# Mutating a nanobody against an MSMEG_0570 family protein

The target was an MSMEG_0570 family nitrogen starvation response protein from Actinomycetes, and the binder a 123-residue nanobody.

Target sequence: MPEMTMTVRWPDGREQECYSPSLVLHDYLAPGSYPVAEFERRSLQALEVASARVKEKFGFACTSAAATAAQIRHAAARYAPADAVTVVRLWPPLPGAAR

Starting nanobody: QVQLVESGGGLVQAGGSLRLSCAASESILIVAEIGWFRQAPGPEREFVATIRIISGTTYYRNSVKGRFTISRDNAKNTVYLQMNNMKPEDTAVYYCAALLDYYDENEEYYDYWGQGTQVTVSS

Here is the predicted structure of the unmutated complex.
Amino acid sequence: MPEMTMTVRWPDGREQECYSPSLVLHDYLAPGSYPVAEFERRSLQALEVASARVKEKFGFACTSAAATAAQIRHAAARYAPADAVTVVRLWPPLPGAAR
Amino acid sequence: QVQLVESGGGLVQAGGSLRLSCAASESILIVAEIGWFRQAPGPEREFVATIRIISGTTYYRNSVKGRFTISRDNAKNTVYLQMNNMKPEDTAVYYCAALLDYYDENEEYYDYWGQGTQVTVSS
């Protein structure tokens, strides 16, 4: 399964690299600004799907998706829900619509 | 593991309409895409339409654009193919298929396949 990273900039300027074992973050987030609460909600939804895909493909629970979810949850708790967090980059981009 | 069951196939007159359903055994939010493929007598299964489950973005084979519409109902774990203005060349066994994630370099493009439903368009 393809893996990806997301670079975020928290309201105080702190940057964080977030790992996903799935490209699913592209479906929930795009580069730009989000309220911290909304970013957290979208990120955790995406990582639940990533974990489910790993389990479906390989038959075991994904520890890396859970670790990223915990890291985001802990980081988000440092800020007010309405503070702005920036998704700086999602890498790699989605493949084209190849058929 | 995800299982897909097609329904709604049958006989239709040219110019008529038919709606196919693809019911999934689990939440369709787990997969990246669900699509429709068809196999006529002859060589190869061909792409018809696909939908990205989370975003709702759709893609169509050029020959069906404007006639076919793919949609999803996430609450029912079902993807639909509405086929309008049908033509004899649309006659085929139609399969739904699911892509677990957008990039799978080691396998066929789609991970899960239904058993197929026959669609016949009489002239």

Residues are numbered sequentially along each chain, not by an antibody scheme. The target site comprised two helical stretches, Leu23 to Tyr28 and Val49 to Lys57, together with Ser22, the N-terminus and the tail from Leu94 to Arg99. Nothing was measured: all structures and outcomes are computed predictions.

## Step 1: V31T+Y102M+Y110W

V31T+Y102M+Y110W was predicted to disfavor complex formation, so the starting design remained the current lead. In the binder's CDR3 loop, Tyr102 had lain against target Leu23, Leu94 and Pro95 while hydrogen-bonding to Asp27. Methionine, lacking both ring and hydroxyl, moved to the target helix around Arg53. That loss may have outweighed new bonds elsewhere, although no mutation was isolated.

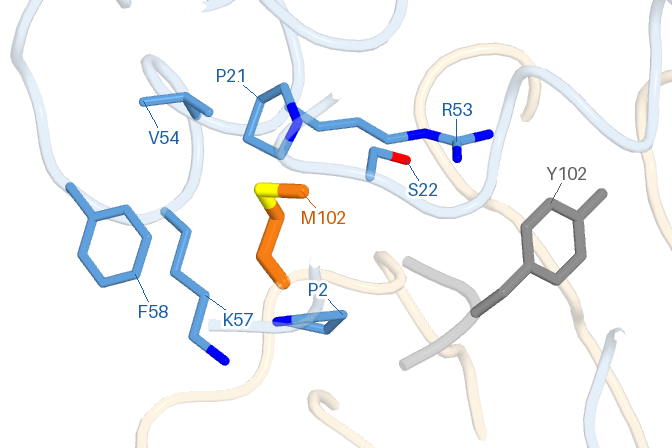
Y102M near target Arg53, Val54, Lys57 and Phe58, with the old binder laid onto the new pose (old side chain gray, new orange, target blue). Each close-up shows one of several predicted models, with close polar atoms joined by dashes; the text follows the consensus of the predictions, so the two can differ.

## Step 2: Y103E+E107P

Predicted binding by the Y103E+E107P variant surpassed that of the current lead, which it replaced. In CDR3, position 103 gave up its packing against target Pro2, Pro107 grazed the target's tail, and Asp104 gained contact with target Pro95. Proline may have stiffened the loop in a useful shape.

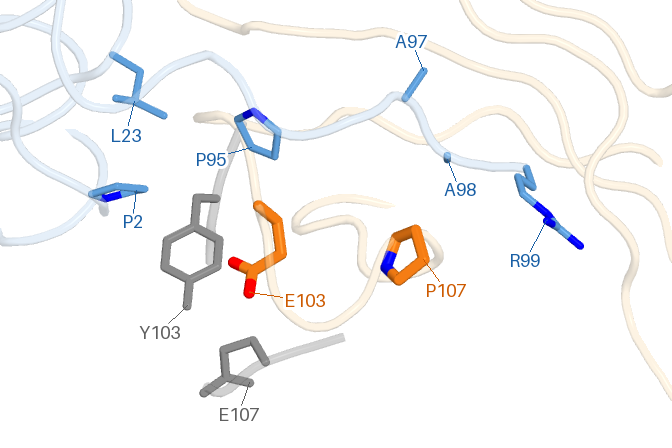
Y103E+E107P near target Pro2, Pro95, Ala98 and Arg99.

## Step 3: V31F+I54V+T57E

The V31F+I54V+T57E variant was modelled to bind about as strongly as the current lead and was not kept. In CDR2, Val54 preserved isoleucine's packing against target Asp27 and Tyr28, while position 57 stayed clear of the target. In CDR1, Phe31 only brushed target Arg53, as valine had.

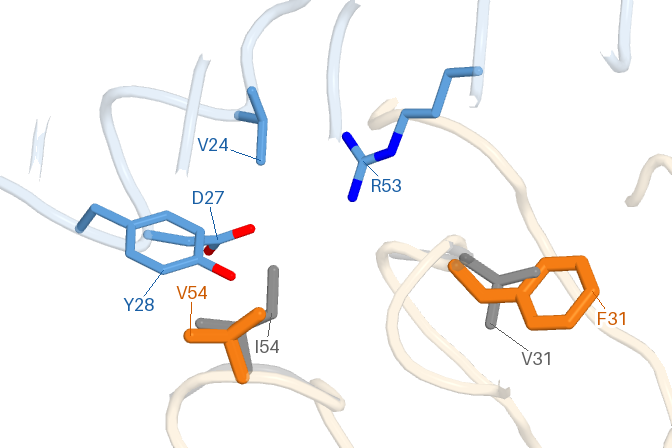
I54V+V31F near target Asp27, Tyr28 and Arg53.

## Step 4: I54G+D104T

I54G+D104T disfavored complex formation in the prediction and was discarded. Binder Thr104 still met target Pro95, but Gly54 lost the packing against target Asp27 and Tyr28. Since valine had been tolerated, this patch probably needed at least a small nonpolar side chain.

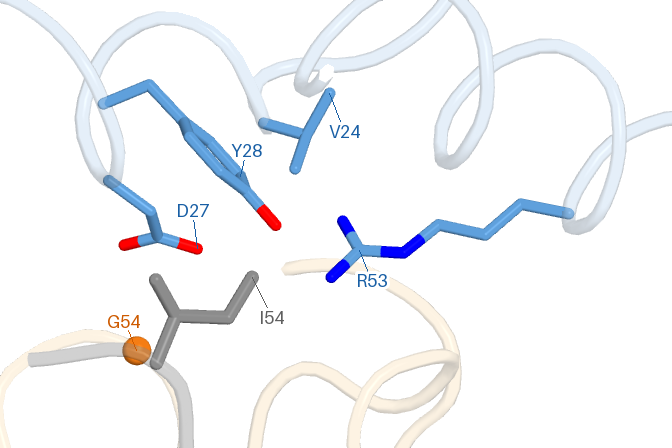
I54G near target Val24, Asp27 and Tyr28.

## Step 5: V31F+I54V

Computed binding by the V31F+I54V variant resembled that of the current lead, which stayed in place. Both residues repeated their contacts from step 3, and the matching outcome suggested that T57E had mattered little.

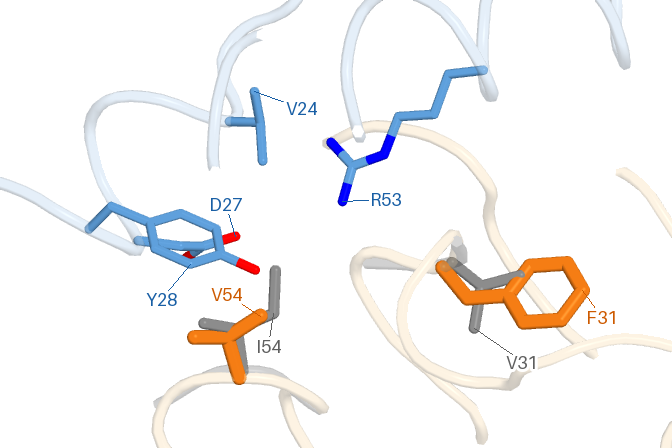
I54V+V31F beside target Val24, Asp27, Tyr28 and Arg53.

## Step 6: I30V+V31T+L100V

The I30V+V31T+L100V variant was predicted to bind more weakly than the current lead and was dropped. Binder Val30 no longer reached target Glu56. Val100 kept leucine's contacts, but nearby Tyr102 parted from target Asp27. The shorter side chains may have altered how the loops sat.

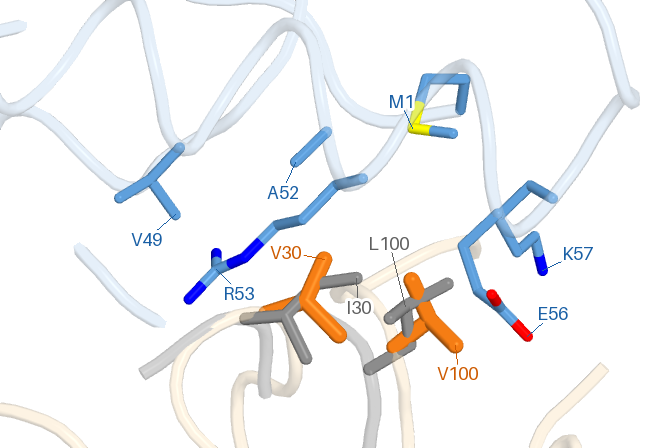
L100V+I30V near target Ala52, Arg53, Glu56 and Lys57.

## Step 7: A32E+Y102N+E103S

A32E+Y102N+E103S was computed to disfavor complex formation strongly and was rejected. The variant could not be placed reliably, so its contacts were unknown. Asparagine was plausibly too small to replace binder Tyr102 between target Leu23, Asp27 and Leu94, though the other mutations may have contributed.

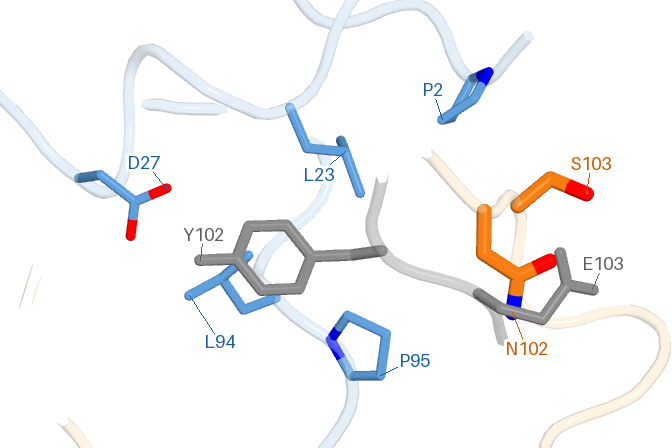
Y102N+E103S near target Leu23, Asp27, Leu94 and Pro95.

## Step 8: L29F+P107S+Y112E

Predicted binding by the L29F+P107S+Y112E variant fell far behind that of the current lead, which was retained. No dependable arrangement emerged. Binder Tyr112 had packed against and hydrogen-bonded to target Glu56, which a glutamate might instead repel. The effects of enlarging binder Leu29 and removing Pro107 could not be separated from this.

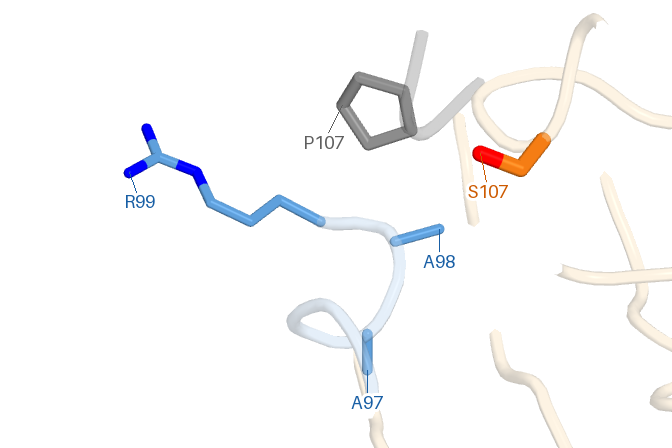
P107S near target Ala97, Ala98 and Arg99, with the variant laid onto the earlier design's pose.

## Step 9: V31T+Y102P

The V31T+Y102P variant was expected to bind more weakly than the current lead and was set aside. Binder Pro102 still touched target Leu23 and Pro95 but lost Leu94 and the hydrogen bond to Asp27. This again suggested a need for tyrosine, although every variant containing V31T also fared worse.

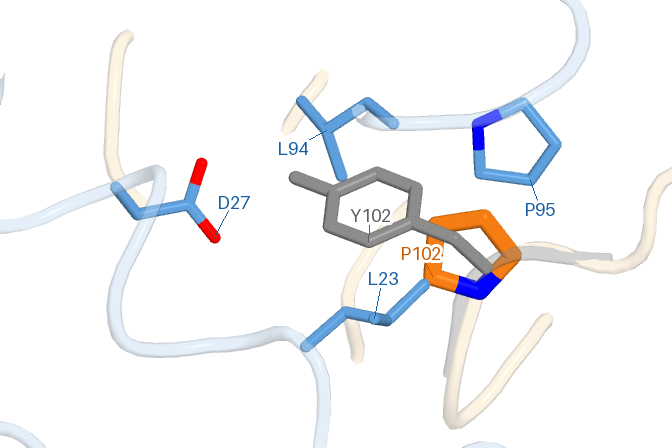
Y102P near target Leu23, Asp27, Leu94 and Pro95.

## Step 10: V31I+R52Q+E108Y

V31I+R52Q+E108Y greatly disfavored the modelled complex and was not adopted. Binder Arg52, in CDR2, had donated a hydrogen bond to the backbone of target Pro95, which the shorter, neutral glutamine might not reach. Without a trustworthy placement, this explanation remained tentative.

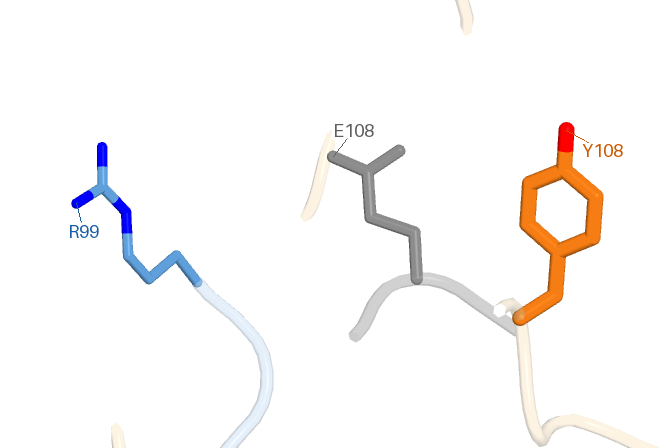
E108Y near target Arg99, with the variant superimposed on the earlier design's pose.

## Step 11: I30Y+P107T

Computed binding by the I30Y+P107T variant trailed that of the current lead, and neither mutation was kept. Binder Tyr30 packed against target Val49 and Ala52, whereas isoleucine had covered Ala52, Arg53 and Glu56; the ring perhaps fitted this helix poorly. Binder Asp104 also lost target Pro95, consistent with Pro107 having supported the loop.

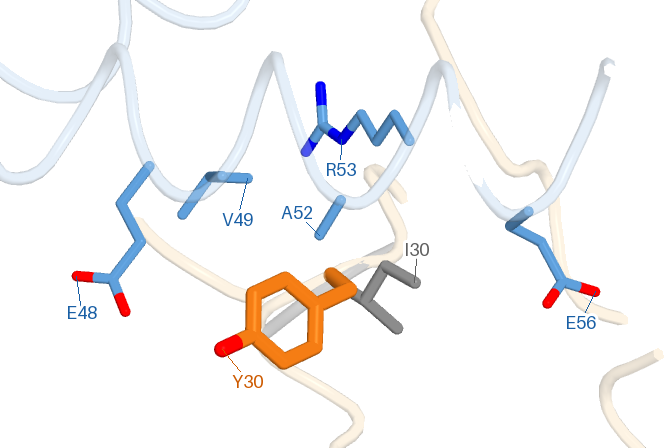
I30Y near target Val49, Ala52, Arg53 and Glu56.

## Step 12: D101L+E108W

The D101L+E108W variant was predicted to bind far more weakly than the current lead and was discarded. Its placement was uncertain. Binder Asp101 had formed a salt bridge with target Arg53 and a hydrogen bond with Ser22, neither possible for a leucine side chain. Binder Glu108 had only skimmed target Arg99, making D101L the likelier cause.

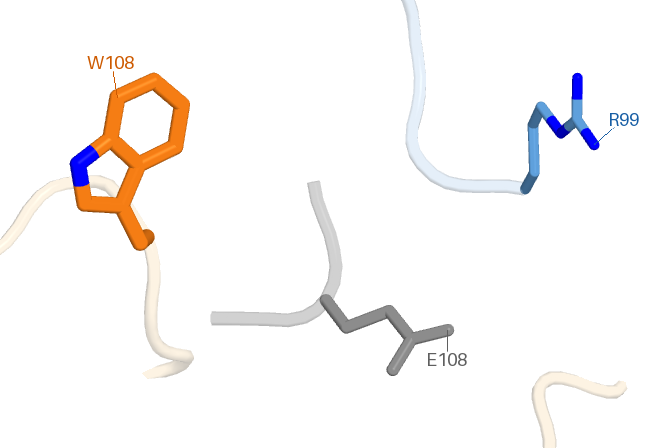
E108W near target Arg99, with the variant laid onto the earlier design's pose.

## Step 13: Y59E+L100P+D104E

Y59E+L100P+D104E was predicted to disfavor complex formation strongly, leaving the current lead unchanged. Binder Leu100 had rested against target Arg53, Glu56 and Lys57, with a backbone hydrogen bond to Arg53. Proline, which restricts the backbone, lost nearly all of this. Binder Glu59 and Glu104 scarcely reached the target's tail, so the damage was probably shared.

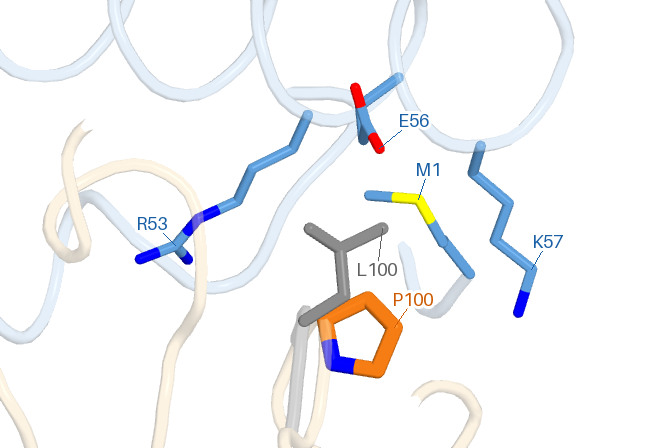
L100P near target Arg53, Glu56 and Lys57.

## Step 14: V31F+E33M+I34M

Modelled binding by the V31F+E33M+I34M variant surpassed that of the current lead, and all three CDR1 mutations were carried forward. Binder Glu33 had already lost its original salt bridge to target Arg99. Met33 now packed against that arginine, as did binder Tyr59. Methionine's flexible, nonpolar chain may have suited the arginine's aliphatic stem. Binder Phe31 remained marginal and Met34 made no lasting contact, though either could have acted indirectly.

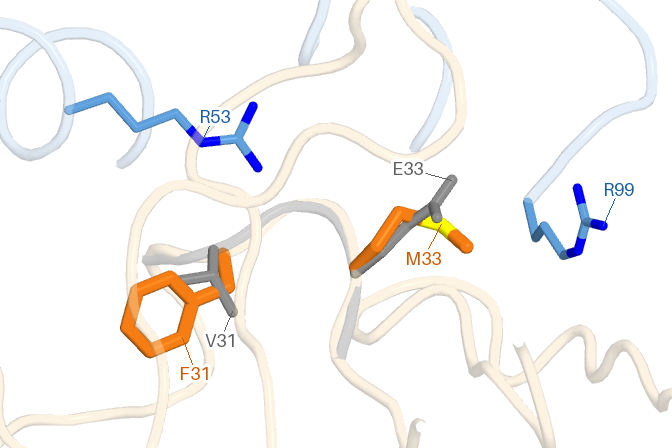
E33M+V31F near target Arg53 and Arg99.

## Step 15: I30L+D104N+D111P

The I30L+D104N+D111P variant was predicted to bind more strongly and became the current lead. Binder Leu30 packed against target Ala52, Arg53 and Glu56, where the preceding lead's isoleucine had packed only against Glu56. Binder Asn104, whose amide can donate a hydrogen bond, left target Pro95 and bonded to the backbone of Ala97. Binder Pro111 made no stable contact. The gains apparently outweighed several losses, including binder Met33's packing against target Arg99.

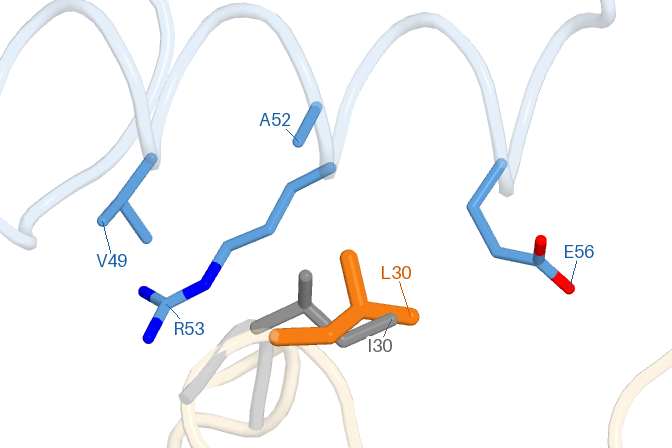
I30L near target Ala52, Arg53 and Glu56.

## Step 16: R52S+I54V+T57I

R52S+I54V+T57I strongly disfavored the computed complex and was rejected. Binder Arg52 had by now engaged target Asp27 through a salt bridge, Leu94 through packing and the Ala98 backbone through a hydrogen bond. Serine kept none of these, and the binder shifted. Because I54V had been tolerated earlier and position 57 was peripheral, R52S was the most plausible cause.

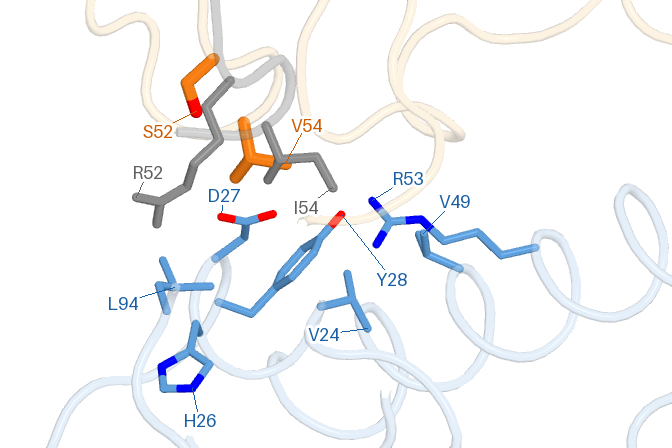
I54V+R52S near target Asp27, Tyr28 and Leu94.

## The resulting design

The best design came from step 15 and carried I30L+V31F+E33M+I34M+Y103E+D104N+E107P+D111P. It was predicted to bind far better than the starting nanobody, with a confidently modelled interface.

Final sequence: QVQLVESGGGLVQAGGSLRLSCAASESILLFAMMGWFRQAPGPEREFVATIRIISGTTYYRNSVKGRFTISRDNAKNTVYLQMNNMKPEDTAVYYCAALLDYENENPEYYPYWGQGTQVTVSS

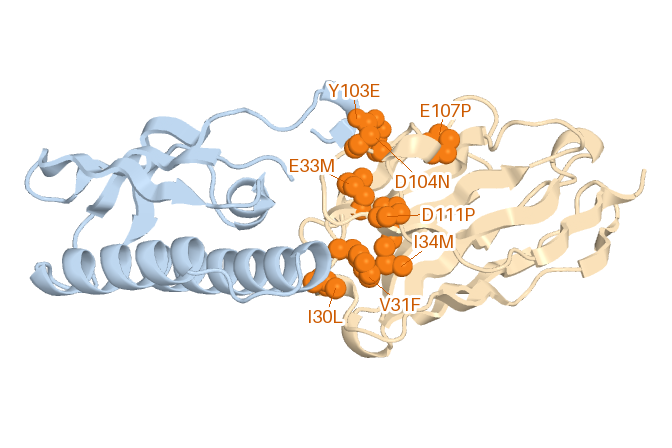
The whole final complex, with the target pale blue, the binder pale orange and side chains that differ from the start as orange spheres.

## What this target wants from a binder

Around target Asp27, the predictions favored three binder residues: Tyr102 for its ring and hydroxyl, Arg52 for its reach and positive charge, and a branched nonpolar residue at 54. Along the target helix bearing Arg53, Glu56 and Lys57, they favored binder leucines at 30 and 100, tyrosine at 112, and aspartate at 101, whose salt bridge ended up with target Lys57. The target's tail offered backbone hydrogen bonds, taken up by binder Arg52, Tyr59 and Asn104.

The predictions argued against shrinking binder positions 52 and 102, and against glycine at 54, tyrosine at 30, proline at 100, leucine at 101 and glutamate at 59 or 112. Because the mutations came in groups, these individual preferences remain inferences.